# Mutating a nanobody against elongation factor Ts

The target is elongation factor Ts from Actinomycetota, possibly a single domain of it: MSEVTAKDVKALRDATGAGMMDCKKALLAAEGDRDKAARILREKGLTKVAALEDRENNEGAVAMATAGSVAAMVQLKSETDFSAKAEDFIALAQKLADAVLAGGPEAVSEVAEDLDNLKIAKRENIEIGSAVRFEAAEGNVLDAYLHIQDGRGVNGVLVEVTGTDDADLVHEVALHIAFAKPTAMSRDEVSDELAAKARLSFEDLTRKEGKPEQAVPKIVEGRMGAWYAERVLPEQGMFGEKQTVDDRLGDASVVRFAQAIIGES

The starting nanobody, numbered sequentially rather than by an antibody scheme, is: QVQLQESGGGLVQAGGSLRLSCTTSGFTESIDFISWFRQAPGEEREFVGRIEIEDGKIRYADSVKGRFTISRDNAKNTFYLQMNSLKTEDTAVYYCAALNLGSRKNYWGQGTQVTVSS

Folding the sequences together gives this model.
């Protein structure tokens, strides 16, 4: 049966998000077979999606959801800030965060159709950048901080701390993470290869400055210390000040943290 | 050129009050936080309080909670620290600082002296 009705076109449009004319053409090419027409549109839209996936997508939004001792954070990436600021984009980011809160990071698959529809509607490379769920252990404090800019989240932090019940302290650590962007919780988490390259670079720099060979090891050790302090959360100066995060925490310690920042890939 | 200017310091008797001002200018981006710090002679700089500009949240150090209040006058680009029930331990140079998360910059004023006499 090859007749195409307005009802069939509307149903395909509602299902796929494709334009009315494209849906009609796909139904005509499929001789009225809705499944075949949807495949034609998917192949046509899949080719557009595949081409889009090569594009840089450094914009986006971060969304969070919290319930009791549980928090979720999702980054939804886009090519433009116009798309990222749109109501439907922000709503999808929040829907993803809510799904992750309820079912963990794998629950993003429950929203896959909405994500595909958004990709088609915006004609941009839109993808999930990260999805994280923290559930704080009993006695630990969890903080979720989201920095809003122009109506959407652009810098999100989850942090869990043990050894304190001071929620204000943990919030200050979350704000510090938002500021200082640590990448590691200890020196052991920093790549041995990166550290070795940094040490060689500092050795070369120190010698080029004309320092005596006897002084080079100590100067390089000091420079390596500062290099780790830029990356390792407990060694970072709190908000760039002399007091470190470890000093401020005292007997408390960070269990884990996660950060999502728009514009950093 | 980013600038912060503190004013309003002075000599006051214990139990008295003082209001400090921090006027901001030259910022090309929004300020994310305004913080007050203080430093007594021979001591490390101490956090006093902070306002998070976007959501209006204000936090205070335990040593000043209930006695100090932070507020803002948007029309004047000015932030205030109202200090009540002052103690001799509050004697310090008081600084305001502005933080921008996007640029990862923390800007400081030159400070204003507060002296609390018994």
């Amino acid at each position: 049966m090859s007749e195409v009705t307005a009802k069939d076109v509307k149903a395909l449009r509602d299902a796929t998000g494709a334009g009315m004319m494209d849906c009609k053409k796909a139904l005509l090419a499929a001789e009225g077979d809705r499944d075949k027409a949807a495949r034609i549109l998917r192949e046509k839209g899949l080719t557009k999606v595949a081409a889009l996936e090569d594009r840089e997508n450094n914009e986006g939004a971060v969304a969070m959801a919290t319930a009791g001792s549980v928090a979720a954070m999702v980054q939804l990436k886009s090519e433009t800030d116009f798309s990222a600021k749109a109501e439907d984009f922000i709503a999808l980011a929040q829907k993803l965060a809510d799904a992750v809160l309820a079912g963990g990071p794998e629950a993003v698959s429950e929203v896959a159709e909405d994500l595909d529809n958004l990709k088609i509607a915006k004609r941009e490379n839109i993808e999930i950048g990260s999805a994280v769920r923290f559930e704080a252990a009993e006695g630990n404090v969890l903080d979720a901080y989201l920095h809003i800019q122009d109506g959407r989240g652009v810098n999100g932090v989850l942090v869990e701390v043990t050894g304190t019940d001071d929620a204000d302290l943990v919030h200050e650590v979350a704000l510090h993470i938002a500021f200082a962007k640590p990448t590691a919780m200890s020196r052991d988490e920093v790549s041995d290869e990166l550290a070795a390259k940094a040490r060689l670079s500092f050795e070369d720099l120190t010698r080029k400055e004309g320092k005596p060979e006897q002084a080079v090891p100590k100067i390089v050790e000091g420079r390596m210390g500062a290099w780790y302090a830029e990356r390792v959360l407990p060694e970072q100066g709190m908000f760039g000040e002399k007091q470190t995060v470890d000093d401020r925490l005292g007997d408390a310690s960070v269990v884990r943290f996660a950060q999502a920042i728009i514009g950093e890939s | 050129q980013v600038q912060l200017q503190e004013s309003g310091g002075g000599l006051v008797q214990a139990g008295g009050s003082l209001r400090l001002s921090c006027t901001t200018s030259g910022f090309t981006e929004s300020i994310d936080f305004i913080s007050w710090f203080r430093q007594a002679p021979g001591e490390e700089r101490e956090f006093v309080g902070r306002i998070e500009i976007e959501d209006g949240k204000i936090r205070y150090a335990d040593s000043v909670k209930g006695r100090f209040t932070i507020s803002r006058d948007n029309a004047k680009n000015t932030f205030y620290l109202q200090m009540n029930s002052l103690k001799t331990e509050d004697t310090a140079v008081y600084y305001c600082a502005a933080l921008n998360l996007g640029s990862r910059k923390n800007y400081w004023g030159q400070g204003t002296q507060v002296t609390v006499s018994s």

All structures and binding changes here come from a computer model assessing predicted interfaces, not from measurements.

## Round 1: E52I, R59K, R104Y

After E52I, R59K and R104Y, does the nanobody attach to the target better than before?

No, it is predicted to attach far less well. In the starting CDR2, E52 hydrogen-bonds to target H171, and R59 forms salt bridges with target D168 and E172. In CDR3, R104 hydrogen-bonds to the backbone of target A180. The variant cannot be placed reliably, so its contacts are unknown, though isoleucine cannot supply the hydrogen bond of E52.

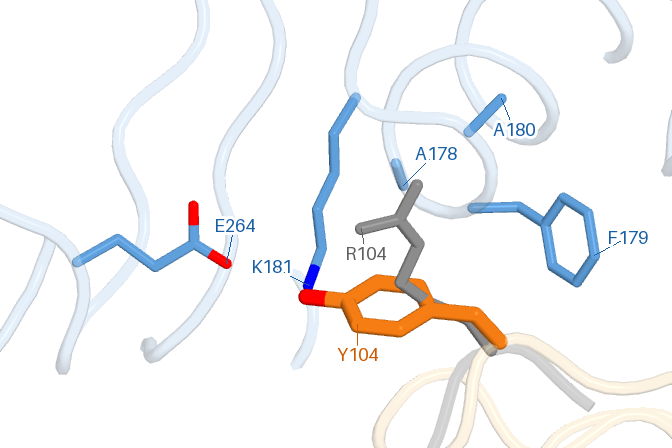
R104Y is overlaid on the earlier pose near target A178, F179, A180 and K181, with the old side chain gray, the new one orange and target residues blue. The close-ups each come from a single predicted structure, whose polar contacts are dashed; the text counts only contacts that most of the models share.

## Round 2: D32R, R50Y, K105I

Is the D32R, R50Y, K105I variant expected to keep, gain or lose binding?

It is expected to lose a great deal. Originally, D32 in CDR1 rests against target H147, R50 in CDR2 pairs with target E172 and lies against F239, and K105 in CDR3 grazes target F179. No dependable bound structure emerges. Tyrosine removes the charge facing E172, a plausible cost, but the other mutations may contribute.

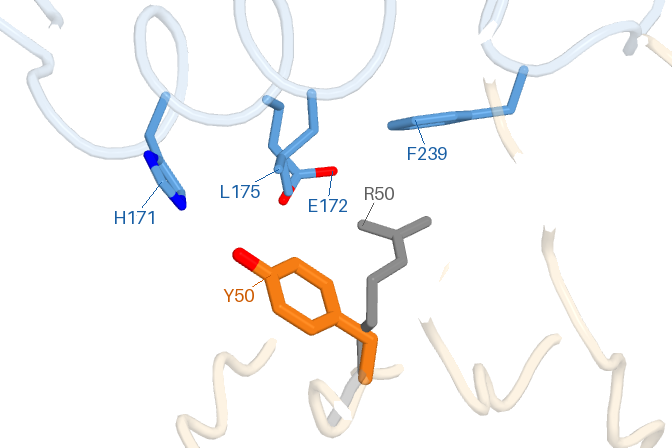
R50Y is overlaid on the earlier pose beside target H171, E172, L175 and F239.

## Round 3: E52S

For binding to the target, is E52S an upgrade or a downgrade?

It is a large predicted downgrade. Binder E52 hydrogen-bonds to target H171 and leans on L175, both helix residues, and with serine there the model cannot settle on a binding position. This lone mutation shows that the position matters. Serine is probably too short to reach the same partners, and it also lacks the charge.

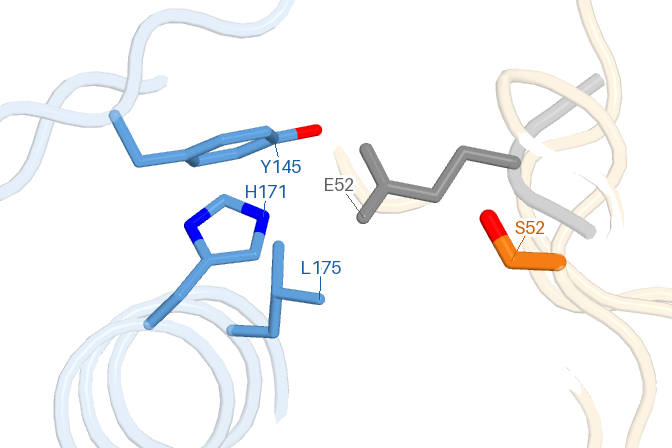
E52S is shown with target Y145, H171 and L175.

## Round 4: E52D, L99I, R104S

Would ordering the E52D, L99I, R104S variant give me a better binder?

No, the prediction is a far worse binder, with no trustworthy placement. Aspartate keeps the charge of binder E52 but may fall short of target H171. In CDR3, the mutations also reshape L99, which lies against target F179 and F239, and remove the arginine that reaches target A180. Their effects cannot be separated here.

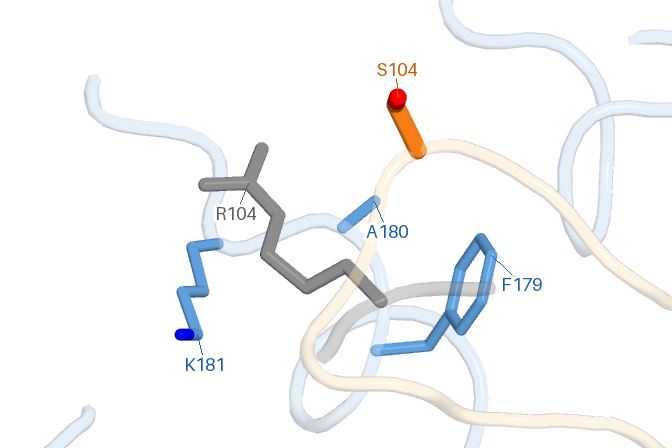
R104S is overlaid on the earlier pose near target F179, A180 and K181.

## Round 5: R59Y, K105Q, N106D

Should I expect R59Y, K105Q and N106D to leave binding intact, or change it?

Expect a large change for the worse. Binder R59 pairs with target D168 and E172, K105 only brushes target F179, and N106 in CDR3 hydrogen-bonds to the backbone of target F239. The new contacts are uncertain, but each mutation makes the binder less positive, which may suit this largely acidic site poorly.

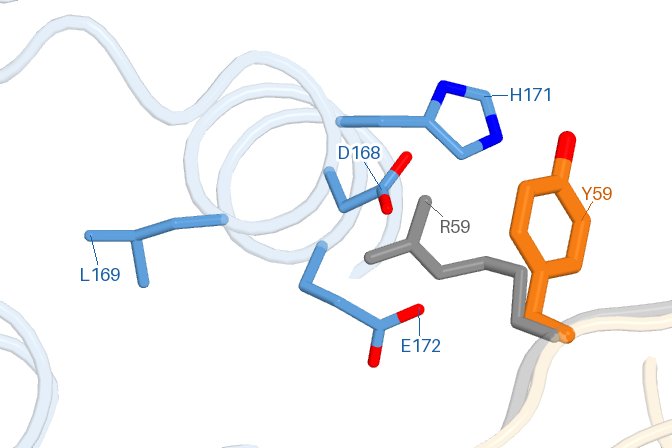
R59Y is overlaid on the earlier pose beside target D168, L169, H171 and E172.

## Round 6: D32Y, L99Y

With D32Y and L99Y, does the binder attach better than before?

No, its modelled attachment is far weaker. Binder D32 sits against target H147, and L99 against the rings of target F179 and F239. Tyrosine may be too bulky at either position, but without a reliable structure for the variant, crowding remains a guess.

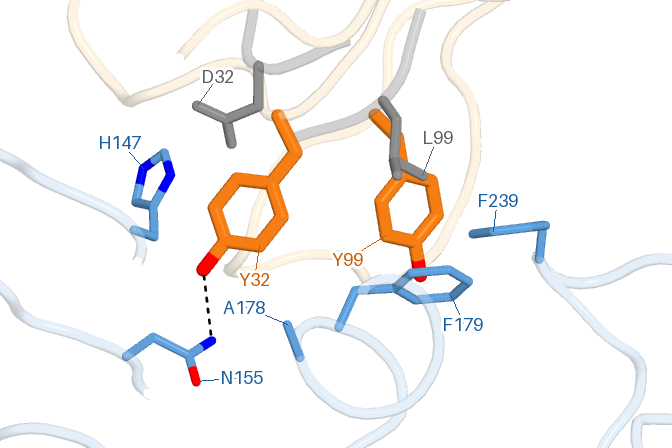
D32Y and L99Y are shown with target H147, N155, A178, F179 and F239.

## Round 7: L99I, L101I

Is the L99I, L101I variant likely to keep, gain or lose binding?

It is predicted to keep about the same binding. Binder I99 still meets target F179 and F239. Nearby in CDR3, I101 retains target A178 but trades H147 and F179 for Y145. Elsewhere, binder F33 gains contact with target F239, while framework K65 loses its salt bridge to target D168. These similar hydrophobic side chains seem tolerated, but the starting nanobody remains the best design so far.

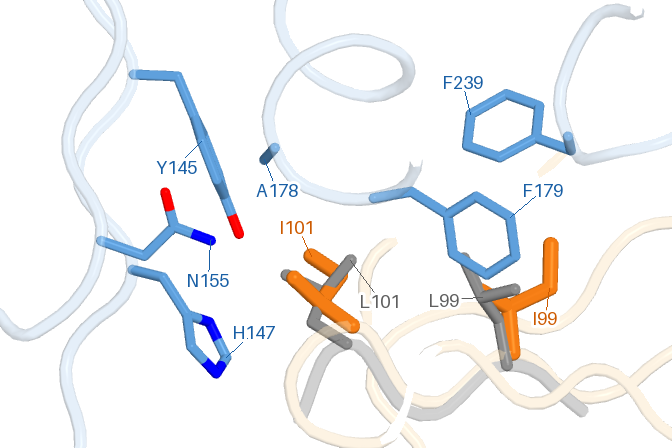
L99I and L101I are shown with target Y145, H147, A178, F179 and F239.

## Round 8: L99V, R104N, N106D

Is combining L99V, R104N and N106D an upgrade or a downgrade?

It is a steep downgrade in computed binding, and the bound arrangement is unresolved. Valine offers less surface than binder L99 to target F179 and F239. The other mutations may disturb the hydrogen bonds from binder R104 and N106 to the target backbone. N106D also features in round 5, but is never tested alone.

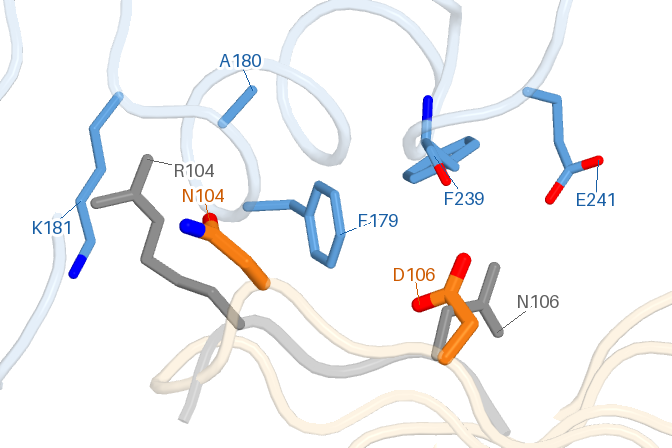
R104N and N106D are overlaid on the earlier pose near target F179, A180, K181, F239 and E241.

## Round 9: E54F, L101A

Would E54F with L101A give me a better binder than I have now?

No, it is predicted to give a much worse one. E54 in CDR2 only skims target I148, whereas binder L101 nestles against target H147, A178 and F179. Losing that hydrophobic bulk is a reasonable explanation, although the variant has no convincing placement and the new phenylalanine could also interfere.

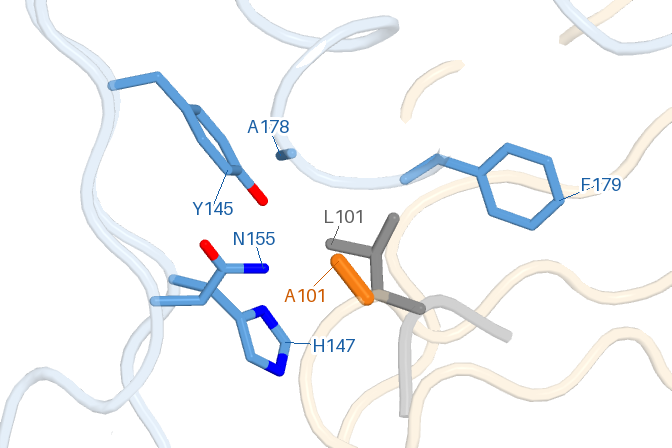
L101A is shown with target Y145, H147, N155, A178 and F179.

## Round 10: D32T, E52V, R59Y

Should D32T, E52V and R59Y leave binding intact, or change it?

They are predicted to change it for the worse, so the starting design stays. Binder D32 originally touches target H147, and the new contacts cannot be read reliably. Valine cannot reproduce the hydrogen bond to target H171, nor tyrosine the salt bridges to target D168 and E172. The contacts do not explain why the loss is milder than with E52S alone.

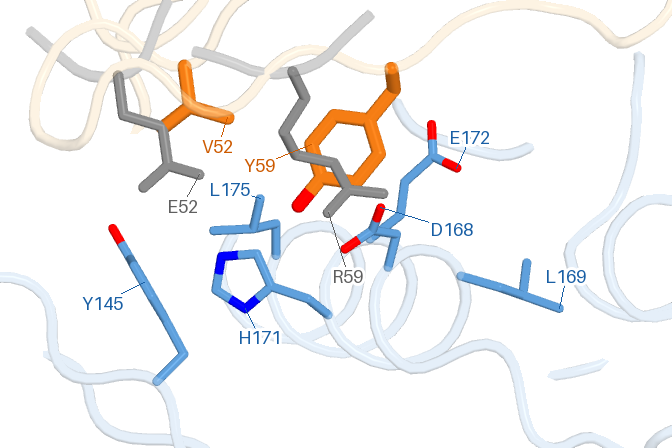
R59Y and E52V are shown with target Y145, D168, H171, E172 and L175.

## Round 11: L101I, G102S, R104S

After L101I, G102S and R104S, does the nanobody attach better?

Yes, it is predicted to attach better, and all three mutations are carried forward. Binder I101 keeps target H147 and A178, exchanges F179 for Y145, and hydrogen-bonds through its backbone to target K181. Binder S102 lightly touches target H147, Q149 and K181, where glycine had no steady contact.

The old R104 reached the backbone of target A180 but held a positive charge close to target K181. S104 instead hydrogen-bonds to that lysine and to the backbone of target F179. Replacing repulsion with a hydrogen bond plausibly helps, though the credit belongs to the set. R104S also appears in round 4, so it does not guarantee a gain.

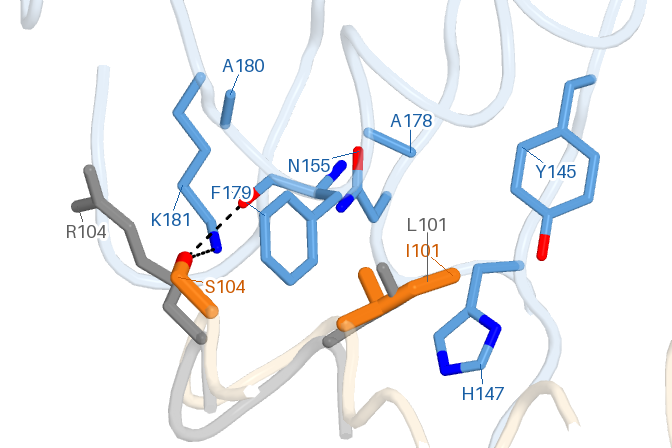
L101I and R104S are shown with target Y145, H147, A178, F179, A180 and K181.

## Round 12: L99I, N106I

With L99I and N106I added, is the best design so far expected to keep, gain or lose binding?

It is expected to gain, and both mutations are kept. Binder I99 preserves leucine's contacts with target F179 and F239. Binder N106 touched F179 and hydrogen-bonded to the F239 backbone, whereas I106 gives up that bond and lies against both residues. Binder F33 also picks up target F239, and I101 shifts from target Y145 to F179.

More hydrophobic cover for the target's phenylalanines probably helps. The neutral result in round 7 hints that N106I matters more than L99I, but neither is tested alone.

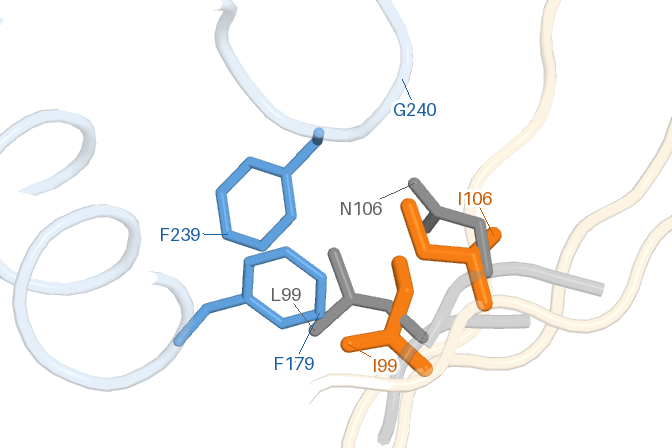
N106I and L99I are shown with target F179, F239 and G240.

## Round 13: F33L

For binding, is F33L an upgrade or a downgrade?

It is a large predicted upgrade, and the variant becomes the best design so far. At this CDR1 position, leucine touches target L175 and F239, just as phenylalanine did. Elsewhere, binder I101 moves back from target F179 to Y145, and binder K57 loses contact with target H171. The smaller, more flexible side chain may fit more comfortably, but the contacts alone do not explain so large a gain.

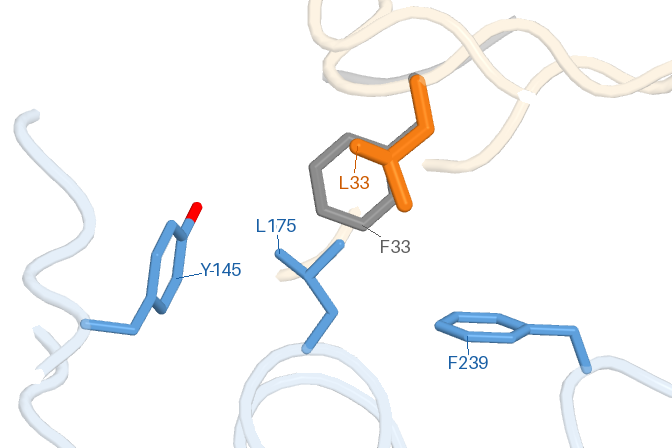
F33L is shown with target Y145, L175 and F239.

## Round 14: I106T

Would ordering I106T give me a better binder than the best design so far?

No, the model predicts a far worse binder, so isoleucine stays. Binder I106 sits against target F179 and F239, which threonine scarcely reaches. Both side chains branch at the same point, but threonine is smaller and polar, suggesting that this position needs hydrophobic bulk.

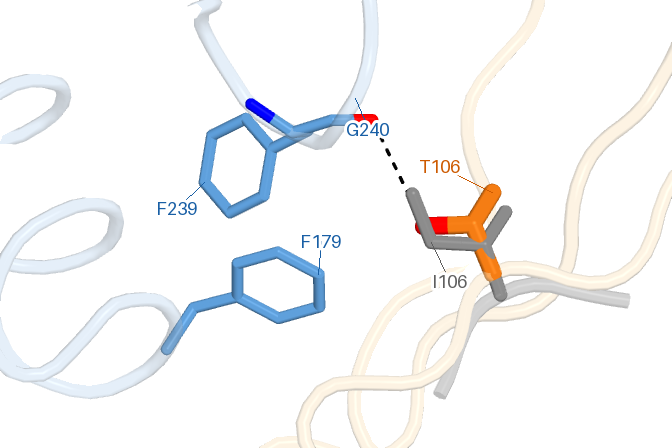
I106T is shown with target F179, F239 and G240.

## The best design overall

The round 13 design carries F33L, L99I, L101I, G102S, R104S and N106I. It is predicted to bind far better than the starting nanobody, with a confidently modelled interface.

Its sequence is: QVQLQESGGGLVQAGGSLRLSCTTSGFTESIDLISWFRQAPGEEREFVGRIEIEDGKIRYADSVKGRFTISRDNAKNTFYLQMNSLKTEDTAVYYCAAINISSSKIYWGQGTQVTVSS

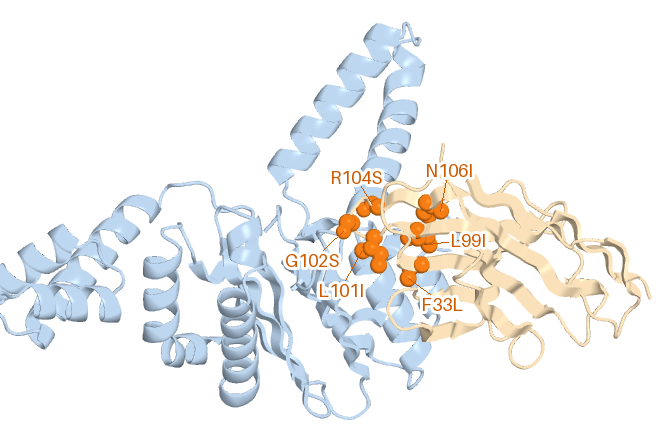
The final complex shows the target in pale blue and the binder in pale orange, with side chains that differ from the start as orange spheres.

## What this target wants from a binder

The predictions favor medium-sized aliphatic side chains over the target's hydrophobic patch. Binder L33 covers target L175 and F239, binder I99 and I106 cover target F179 and F239, and binder I101 meets target Y145, H147 and A178. The clearest evidence is for leucine over phenylalanine at 33 and isoleucine over threonine at 106.

Around that patch, they favor matched polar partners. Binder E52 hydrogen-bonds to target H171, while binder R50 and R59 pair with target E172. Small serines at 102 and 104 hydrogen-bond around target Q149, F179 and K181, although their support comes from a combined change. Binder D32 still meets target H147, and framework F37 and E44 meet target E241 and K242 in contacts that no mutation probes.

The predictions argue against serine at 52 and threonine at 106. More tentatively, since these changes come in groups, they disfavor removing the CDR2 arginines, putting tyrosine or valine at 99, trimming 101 to alanine, placing aspartate at 106, or keeping a positive charge beside target K181.